Biochemist: This site mixes exposed hydrophobic side chains with charged residues and backbone polar groups. How does a small helical binder cover the greasy parts while satisfying the polar ones? The target is a JmjC domain-containing protein from Tremellales, possibly just one domain of it.

Target sequence: MSLRLSRAAFKASIGVQELGHHLVQSKLPFPLHFGRELVSHWSALTTWTLDDDLEGLKRDVGIDKSVEVELGKKGRGYLDKETSRVSMPFGLFIDAFLLNRIPSGSSATEIPSAYLAQSDILDSSPGLLDRIPPLEQYESGPQASLYRRTMWIGPKGSFTPFHRDPYHGIYTQILGNKTFHLVPPSAAKDLKLSTNPLQKNTSTVPSPVSEYFSTQSPSAEGEIQIERRRGDHLSDTTDALIEALRCDGSCVAQLGPGQSVLIPEGWYHSAEGGDGPGVGVNAWFR

Starting minibinder: SLADEMIDFLKELNSVPPEKRDEKLPKAREILLKYYASPNREEIFAEFLEKAEELVKELKEANA

Predicted complex (target, then binder):
């Protein structure tokens, strides 16, 4: 079975007033995919690279800075109860879990999923402010208020399950690639949301969309065609995802370095990293 | 072993409140410099990973 996904509407950039109007002009604002112009002034785009094994990033944060890392099974999100939060020096996190240099034959040949999602790293590491200065667009909400910025740093194939947030968000990719699947609030019935009160806005679907569907050759006409993977035909999970992805307004945004996605308040979204380490910044605003 | 030192340091770091973790920066730097200078650091990291699963269990029990 094949399915056509609309790409999120693309804009090279957006101004504060235009974004503000977008967020209030309809009962349900929709996601936008922004090009590199929005953050072309961020020096992180040229400083935080794999060419130097992320030495620029390690220097800007500090190799001995204590950070909170979610350690868990591959394919589990940072909110899963099977993960554990462990504090470690930032340099160890980068070198051991992102750069991944294990000798063959180790009993630990499957490295645990290690994911950093932390708001206070931006506030406690002064070198970061010059690399990723706040955008004026973060004041485009009705309250003109930036609530929080978080950094998202993980190895290839990092995964965040479908969830929604009580804020508008702009996520910007700095290093690597990330694919967002975005579905409207009306898709909640199709997402197998958790019955745990602490996770009621998070789907129990355990794997990224790419585990259930393969991407066909891209369409240039604002759509991506995906096809149900062989051997998964009758999965209740796959059927539920089809219904969510078919909802009017559901879309996909494939972000490269310097690209961003607007996620309006209430929209459910999942994220999956590409073939290498990823670094991104999310900003929640009202 | 250095892997044991790394595990012991992580136990120490995770035993103190977040506001006191900056006091551990000198020890963190010392251990990291030993690790980065080691010609067999990939083997040290593999030993560290073998022990890390047990560390996670111990940290969960301490917080129960």
């Amino acid at each position: 079975m094949s399915l056509r996904l609309s790409r999120a509407a693309f804009k090279a950039s957006i101004g504060v007033q235009e974004l503000g109007h977008h967020l209030v002009q309809s009962k349900l604002p929709f996601p936008l995919h922004f090009g590199r112009e929005l953050v072309s002034h961020w020096s992180a785009l040229t400083t935080w690279t794999l060419d130097d094994d992320l030495e620029g990033l390690k220097r800007d944060v500090g190799i001995d800075k204590s950070v909170e890392v979610e350690l868990g099974k591959k394919g589990r999100g940072y909110l899963d109860k099977e993960t554990s939060r462990v504090s470690m020096p930032f340099g160890l996190f980068i070198d051991a879990f992102l750069l991944n240099r294990i000798p063959s034959g180790s009993s630990a040949t499957e490295i645990p999923s290690a994911y950093l999602a932390q708001s206070d790293i931006l506030d406690s590491s002064p070198g970061l402010l010059d690399r990723i200065p706040p955008l004026e667009q973060y004041e485009s909400g009705p309250q003109a208020s930036l609530y929080r910025r978080t950094m998202w740093i993980g190895p290839k194939g990092s995964f965040t399950p479908f969830h929604r947030d009580p804020y508008h968000g702009i996520y910007t990719q700095i290093l690597g690639n990330k694919t967002f699947h975005l579905v409207p609030p009306s898709a909640a019935k199709d997402l197998k949301l958790s019955t745990n009160p602490l996770q009621k806005n998070t789907s129990t679907v355990p794997s990224p969309v790419s585990e259930y569907f393969s991407t066909q050759s891209p369409s240039a006409e604002g759509e991506i065609q995906i096809e149900r993977r062989r051997g998964d035909h009758l999965s209740d999970t796959t059927d539920a995802l089809i219904e969510a992805l078919r909802c009017d307004g559901s879309c996909v945004a494939q972000l490269g370095p310097g690209q961003s996605v607007l996620i309006p308040e209430g929209w459910y979204h999942s994220a999956e990293g590409g073939d290498g380490p990823g670094v991104g910044v999310n900003a929640w605003f009202r | 072993s250095l892997a044991d030192e790394m595990i012991d340091f992580l136990k120490e770091l995770n035993s103190v409140p977040p506001e006191k973790r900056d006091e551990k920066l000198p020890k963190a730097r010392e251990i990291l410099l030993k690790y980065y200078a080691s010609p067999n650091r990939e083997e040290i990291f593999a030993e560290f990973l073998e022990k890390a699963e047990e560390l996670v269990k111990e940290l969960k029990e301490a917080n129960a």

Structural biologist: We can compare a series of mutants, each against the best design so far, which is the reference. All structures here are computed, and every statement about binding is a prediction from a modelled interface, not a measurement.

Biochemist: What does L13Y do in the binder's first helix?

Structural biologist: Leu13 rests against the target's Ser87 and Met88. With tyrosine there, predicted binding is about the same, so the start remains the reference. The mutant has no reliable modelled placement, so I cannot say where the ring goes.

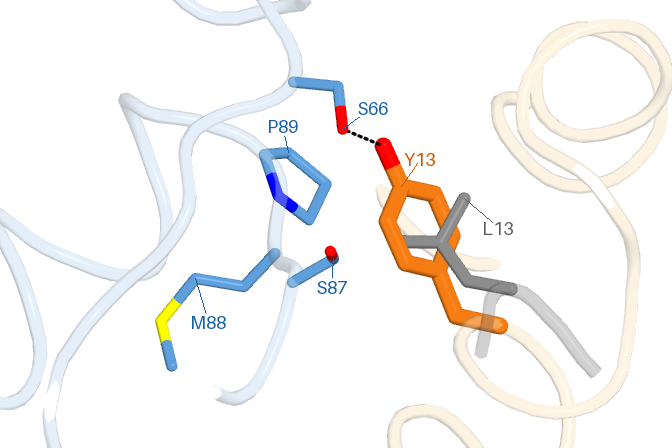
L13Y, with the old side chain in gray, the new one in orange, and target Ser66, Ser87, Met88 and Pro89 in blue. These views use one predicted model apiece and draw its polar contacts as dashes; the description keeps to bonds found in a majority of the models.

Biochemist: And L32F, in the second helix?

Structural biologist: Leu32 sits among the target's Ile63, Pro89 and Leu92. This mutant is predicted to bind worse and is set aside. Its contacts are uncertain, but a rigid aromatic ring may fit this hydrophobic patch less well than leucine.

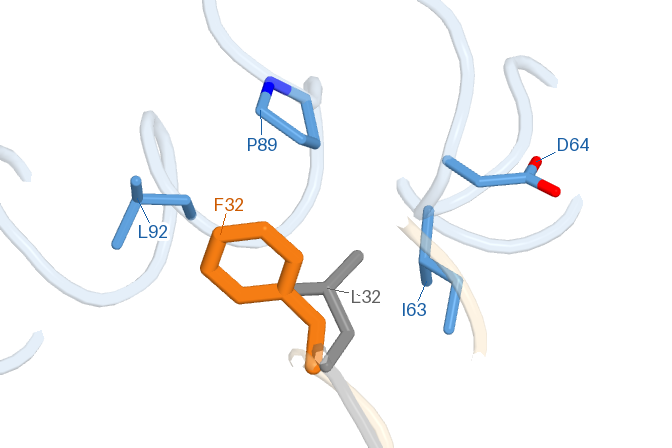
L32F beside target Ile63, Asp64, Pro89 and Leu92.

Biochemist: Suppose L32F comes with K60V.

Structural biologist: That also changes Lys60, which touches target Ser84 from the third helix. Again the prediction is worse binding than the start, with no trustworthy geometry. L32F could account for the loss, so we learn little about the valine.

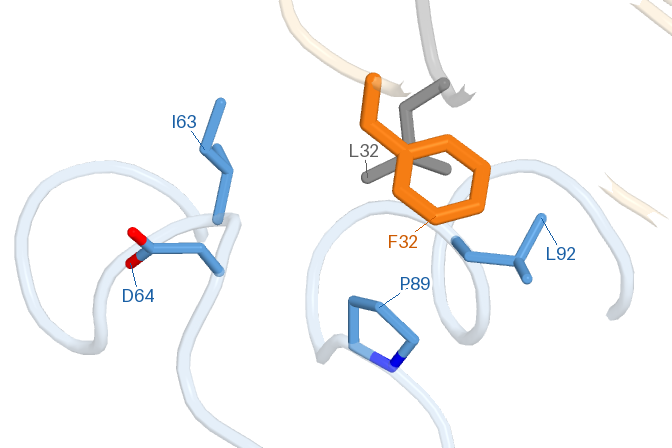
The L32F substitution of the double mutant, with target Ile63, Asp64, Pro89 and Leu92.

Biochemist: What about L59N?

Structural biologist: Leu59, late in the third helix, lies against target Val86. Predicted binding is essentially unchanged, and the reference stays. Asn59 forms a hydrogen bond to the backbone of target Arg85, and a few contacts appear elsewhere, which may offset the lost hydrophobic contact.

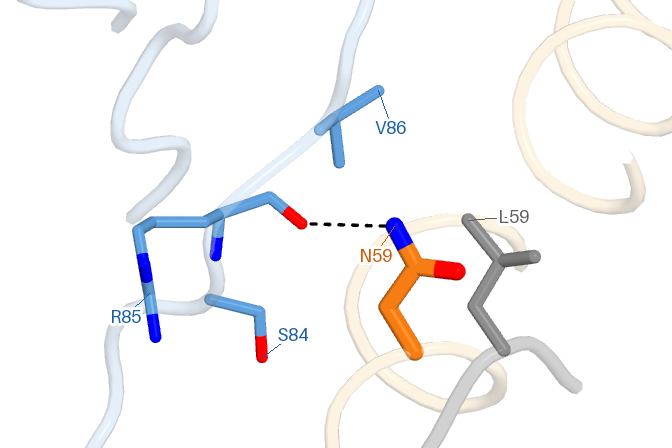
L59N next to target Ser84, Arg85 and Val86.

Biochemist: How do E42H and A52L fare together?

Structural biologist: Both are in the third helix, where Glu42 touches target Pro103 and Ala52 has no consistent partner. The pair is predicted to bind far better and becomes the reference. His42 still meets Pro103, Leu52 reaches target Phe97, and binder Tyr36 gains contact with target Ile63. Leucine plausibly fills hydrophobic space that alanine leaves empty, though neither substitution is tested alone.

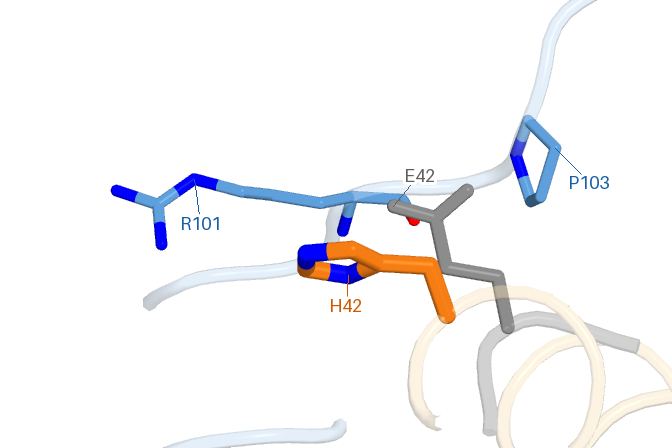
E42H with target Arg101 and Pro103.

Biochemist: On that background, what comes of N14Q with F48R?

Structural biologist: Asn14, in the first helix, hydrogen-bonds to the backbone of target Ser87, while Phe48, in the third, leans on target Leu92. Predicted binding is far worse, so neither is kept. The mutant cannot be placed with confidence. A longer amide might miss the backbone, and a charge might disturb the hydrophobic patch, but this pair cannot separate those effects.

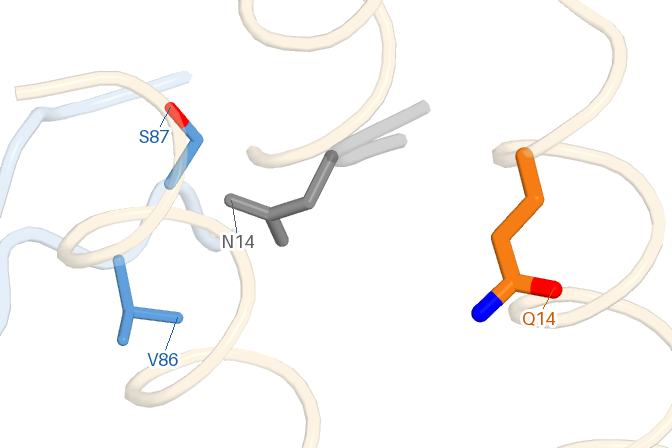
N14Q near target Val86 and Ser87, with the mutant laid onto the earlier design's pose.

Biochemist: And F48R by itself?

Structural biologist: Now only the ring against target Leu92 is replaced. This mutant too is predicted to bind far worse. Arg48 hardly reaches Leu92, and binder Glu50 loses a hydrogen bond to target Ser107. A charged group is probably a poor cover for this nonpolar surface. F48R suffices for a large loss, which leaves the effect of N14Q unknown.

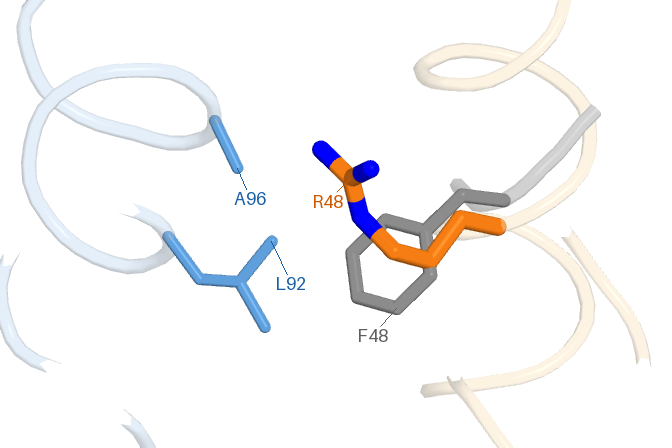
F48R alongside target Leu92 and Ala96.

Biochemist: What happens with L10F?

Structural biologist: Leu10, in the first helix, nestles against the target's Met88 and Leu92. Far worse binding is predicted, and leucine stays. There is no dependable structure to explain it, though crowding by the larger ring is a reasonable guess.

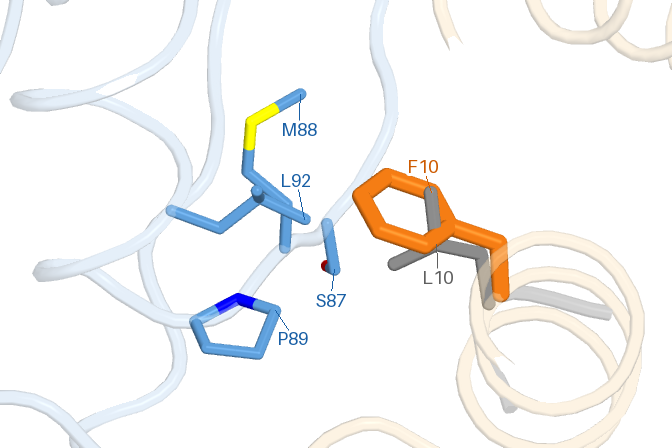
L10F with target Ser87, Met88, Pro89 and Leu92.

Biochemist: How about the same exchange in the third helix, L59F?

Structural biologist: Leu59 contacts target Val86, and the mutant comes out level with the reference in predicted binding, so it is not carried forward. Phe59 touches the same valine. Since asparagine also makes little difference, this position seems tolerant of both size and polarity.

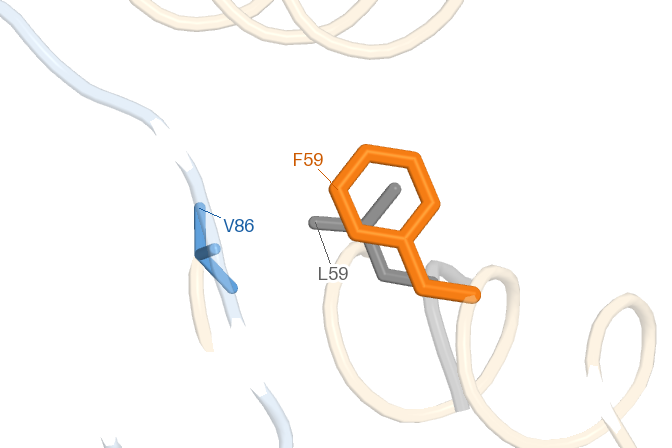
L59F beside target Val86.

Biochemist: What does L25G do?

Structural biologist: Leu25, in the second helix, lies against the target's Asp64 and Lys65. The glycine mutant is predicted to bind better and becomes the reference. Gly25 only grazes Asp64, and binder Asp22 gains a salt bridge to Lys65, although binder Leu32 loses touch with target Pro89. Glycine usually costs helix stability, but removing a greasy side chain may let this charged loop find a better partner.

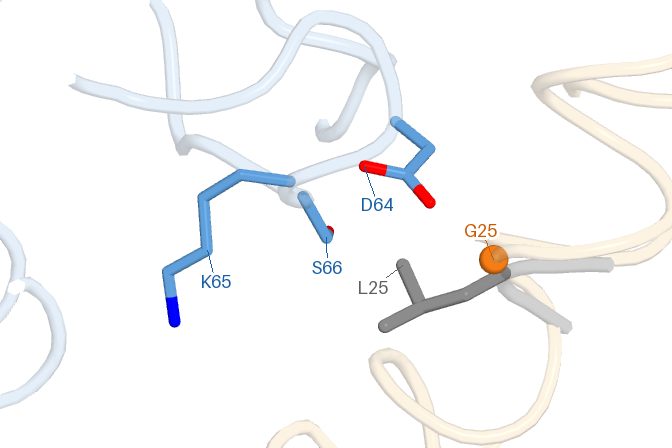
L25G facing target Asp64, Lys65 and Ser66.

Biochemist: And N14L combined with K60V?

Structural biologist: In the reference, both residues hydrogen-bond to target backbone, Asn14 at Ser87 and Lys60 at Glu82. The prediction is far worse binding, and the pair is dropped. Both new side chains merely brush the target, the binder shifts, and other contacts go, including binder Leu13 with target Met88. Neither side chain can form a hydrogen bond, which likely matters, but I cannot divide the blame.

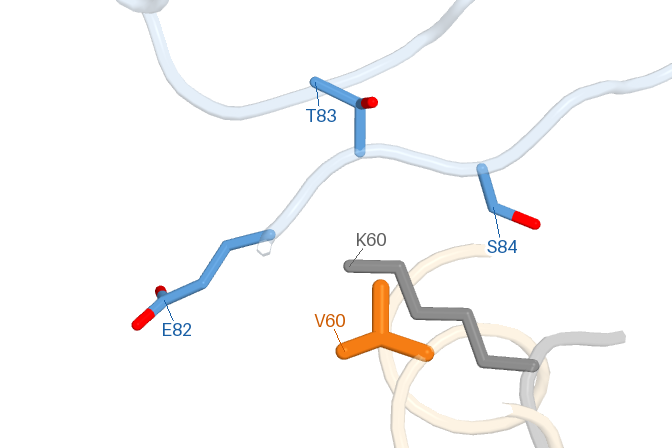
K60V near target Glu82, Thr83 and Ser84, with the old binder laid onto the new pose.

Biochemist: What if F9L accompanies L13Y?

Structural biologist: In the first helix, Phe9 covers target Pro89, and Leu13 meets target Ser87 and Met88. This mutant is predicted to bind far worse, so the reference holds. Leu9 still touches Pro89, while Tyr13 spreads over target Ser66, Ser87, Met88 and Pro89 and hydrogen-bonds to the backbone of target Asp64. Binder Ala28 and Leu49 lose contact with target Asp64 and Ile102, respectively. These contacts do not readily explain so large a loss. L13Y alone is neutral in the starting design, which casts suspicion on F9L, but the combination or the changed background could be responsible.

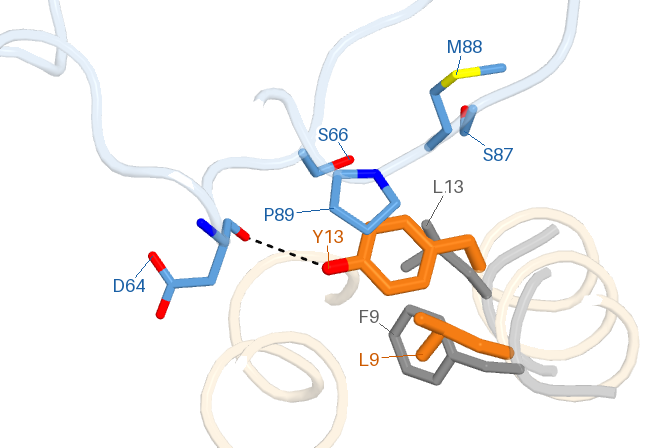
L13Y and F9L with target Asp64, Ser66, Ser87, Met88 and Pro89.

Biochemist: How does V56Y compare?

Structural biologist: Val56, in the third helix, makes only glancing contact with the target's Leu71, Ser84 and Val86. Predicted binding scarcely moves, and valine is retained. Tyr56 lies across target Leu71, Gly72, Glu82, Thr83 and Ser84, with a hydrogen bond to the Glu82 backbone. Binder Leu59 trades target Val86 for Ser84, and binder Glu53 meets target Glu110. Such rearrangements may cancel the benefit of the wider contact.

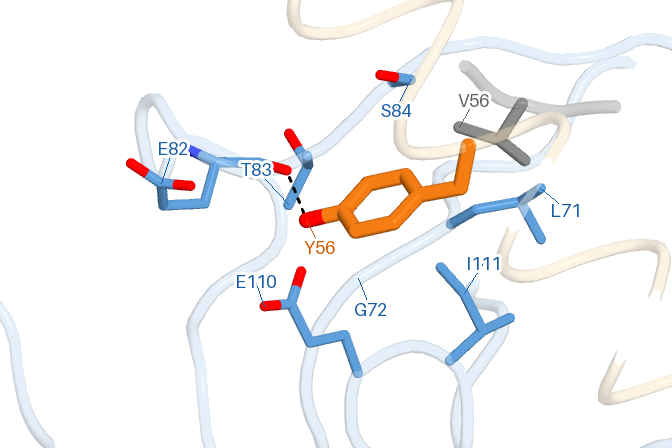
V56Y among target Leu71, Gly72, Glu82, Thr83, Ser84, Glu110 and Ile111.

Biochemist: What about R29D with H42E?

Structural biologist: Arg29, in the second helix, lies along target Ile63 and forms a salt bridge with target Asp64. His42 just skims target Asn100 and Arg101. Worse binding is predicted, and neither substitution is kept. Asp29 puts a negative charge close to Asp64, while the restored Glu42 touches target Pro103. Turning attraction into repulsion is a likely cause, though position 42 may contribute.

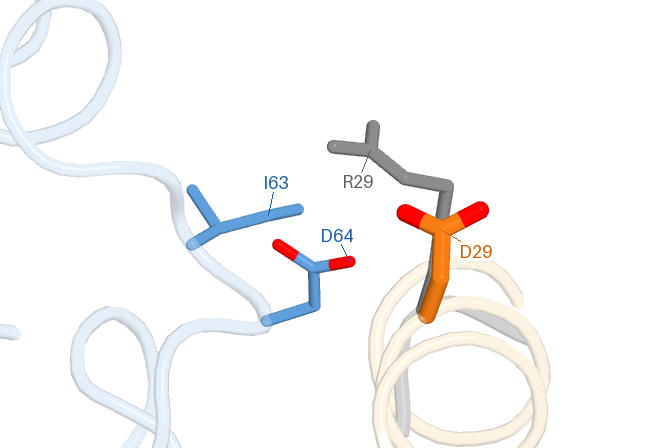
R29D opposite target Ile63 and Asp64.

Biochemist: And F45M?

Structural biologist: Phe45, in the third helix, contacts the target's Ala96 and Asn100. With methionine the design is predicted to bind better, making it the reference. Met45 settles against target Asp95 and Ala96, and binder Tyr35 also reaches Asp95. A flexible side chain may follow this helical surface more closely than a rigid ring.

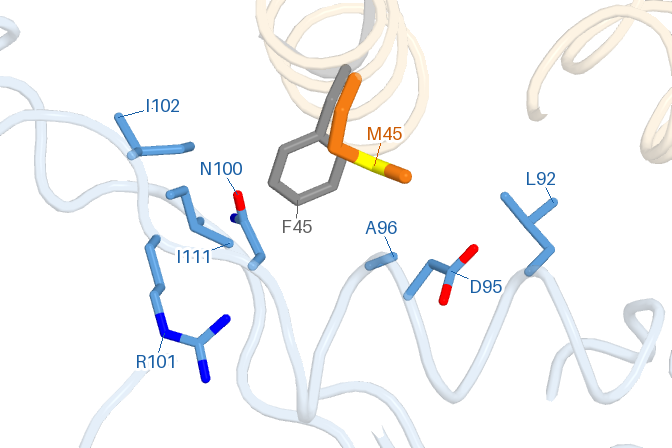
F45M with target Leu92, Asp95, Ala96, Asn100, Arg101, Ile102 and Ile111.

Biochemist: Which design ranks highest overall?

Structural biologist: The one carrying L25G, E42H, F45M and A52L. It is predicted to bind far better than the start, and its interface is modelled with confidence.

Its sequence: SLADEMIDFLKELNSVPPEKRDEKGPKAREILLKYYASPNRHEIMAEFLEKLEELVKELKEANA

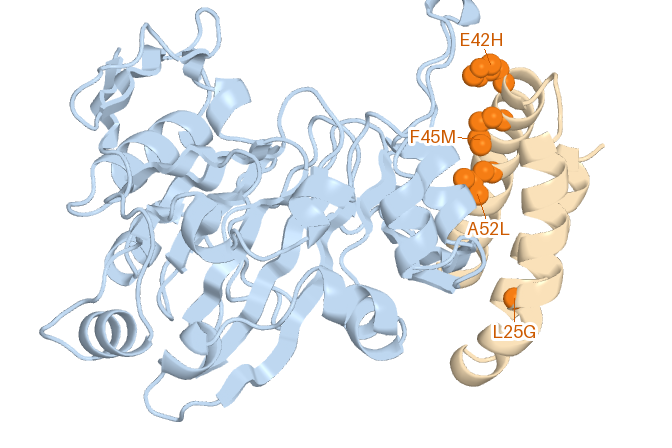
The whole final complex, with the target in pale blue, the binder in pale orange, and side chains that differ from the start as orange spheres.

Biochemist: So what does this target want from a binder?

Structural biologist: The predictions favor a closely fitted hydrophobic center. Binder Phe9, Leu10, Leu13, Leu32 and Phe48 cover the target's Met88, Pro89 and Leu92. Binder Leu49 and Leu52 meet target Phe97, and a flexible Met45 lies against target Ala96.

Around that center, they favor polar partners. Binder Asn14 and Lys60 bond to target backbone, and binder Tyr36 to target Asp95. Binder Arg21, Asp22 and Arg29 pair with target Glu68, Lys65 and Asp64, respectively, and glycine is preferred to leucine at binder position 25. Several of these roles rest only on modelled contacts or paired substitutions.

Binder positions 56 and 59 accept the alternatives tried without a predicted gain. The predictions argue against phenylalanine at 10 or 32 and arginine at 48. On the evidence of pairs, they also disfavor combining Leu9 with Tyr13, making both 14 and 60 nonpolar, and placing acids at both 29 and 42, where the first faces target Asp64.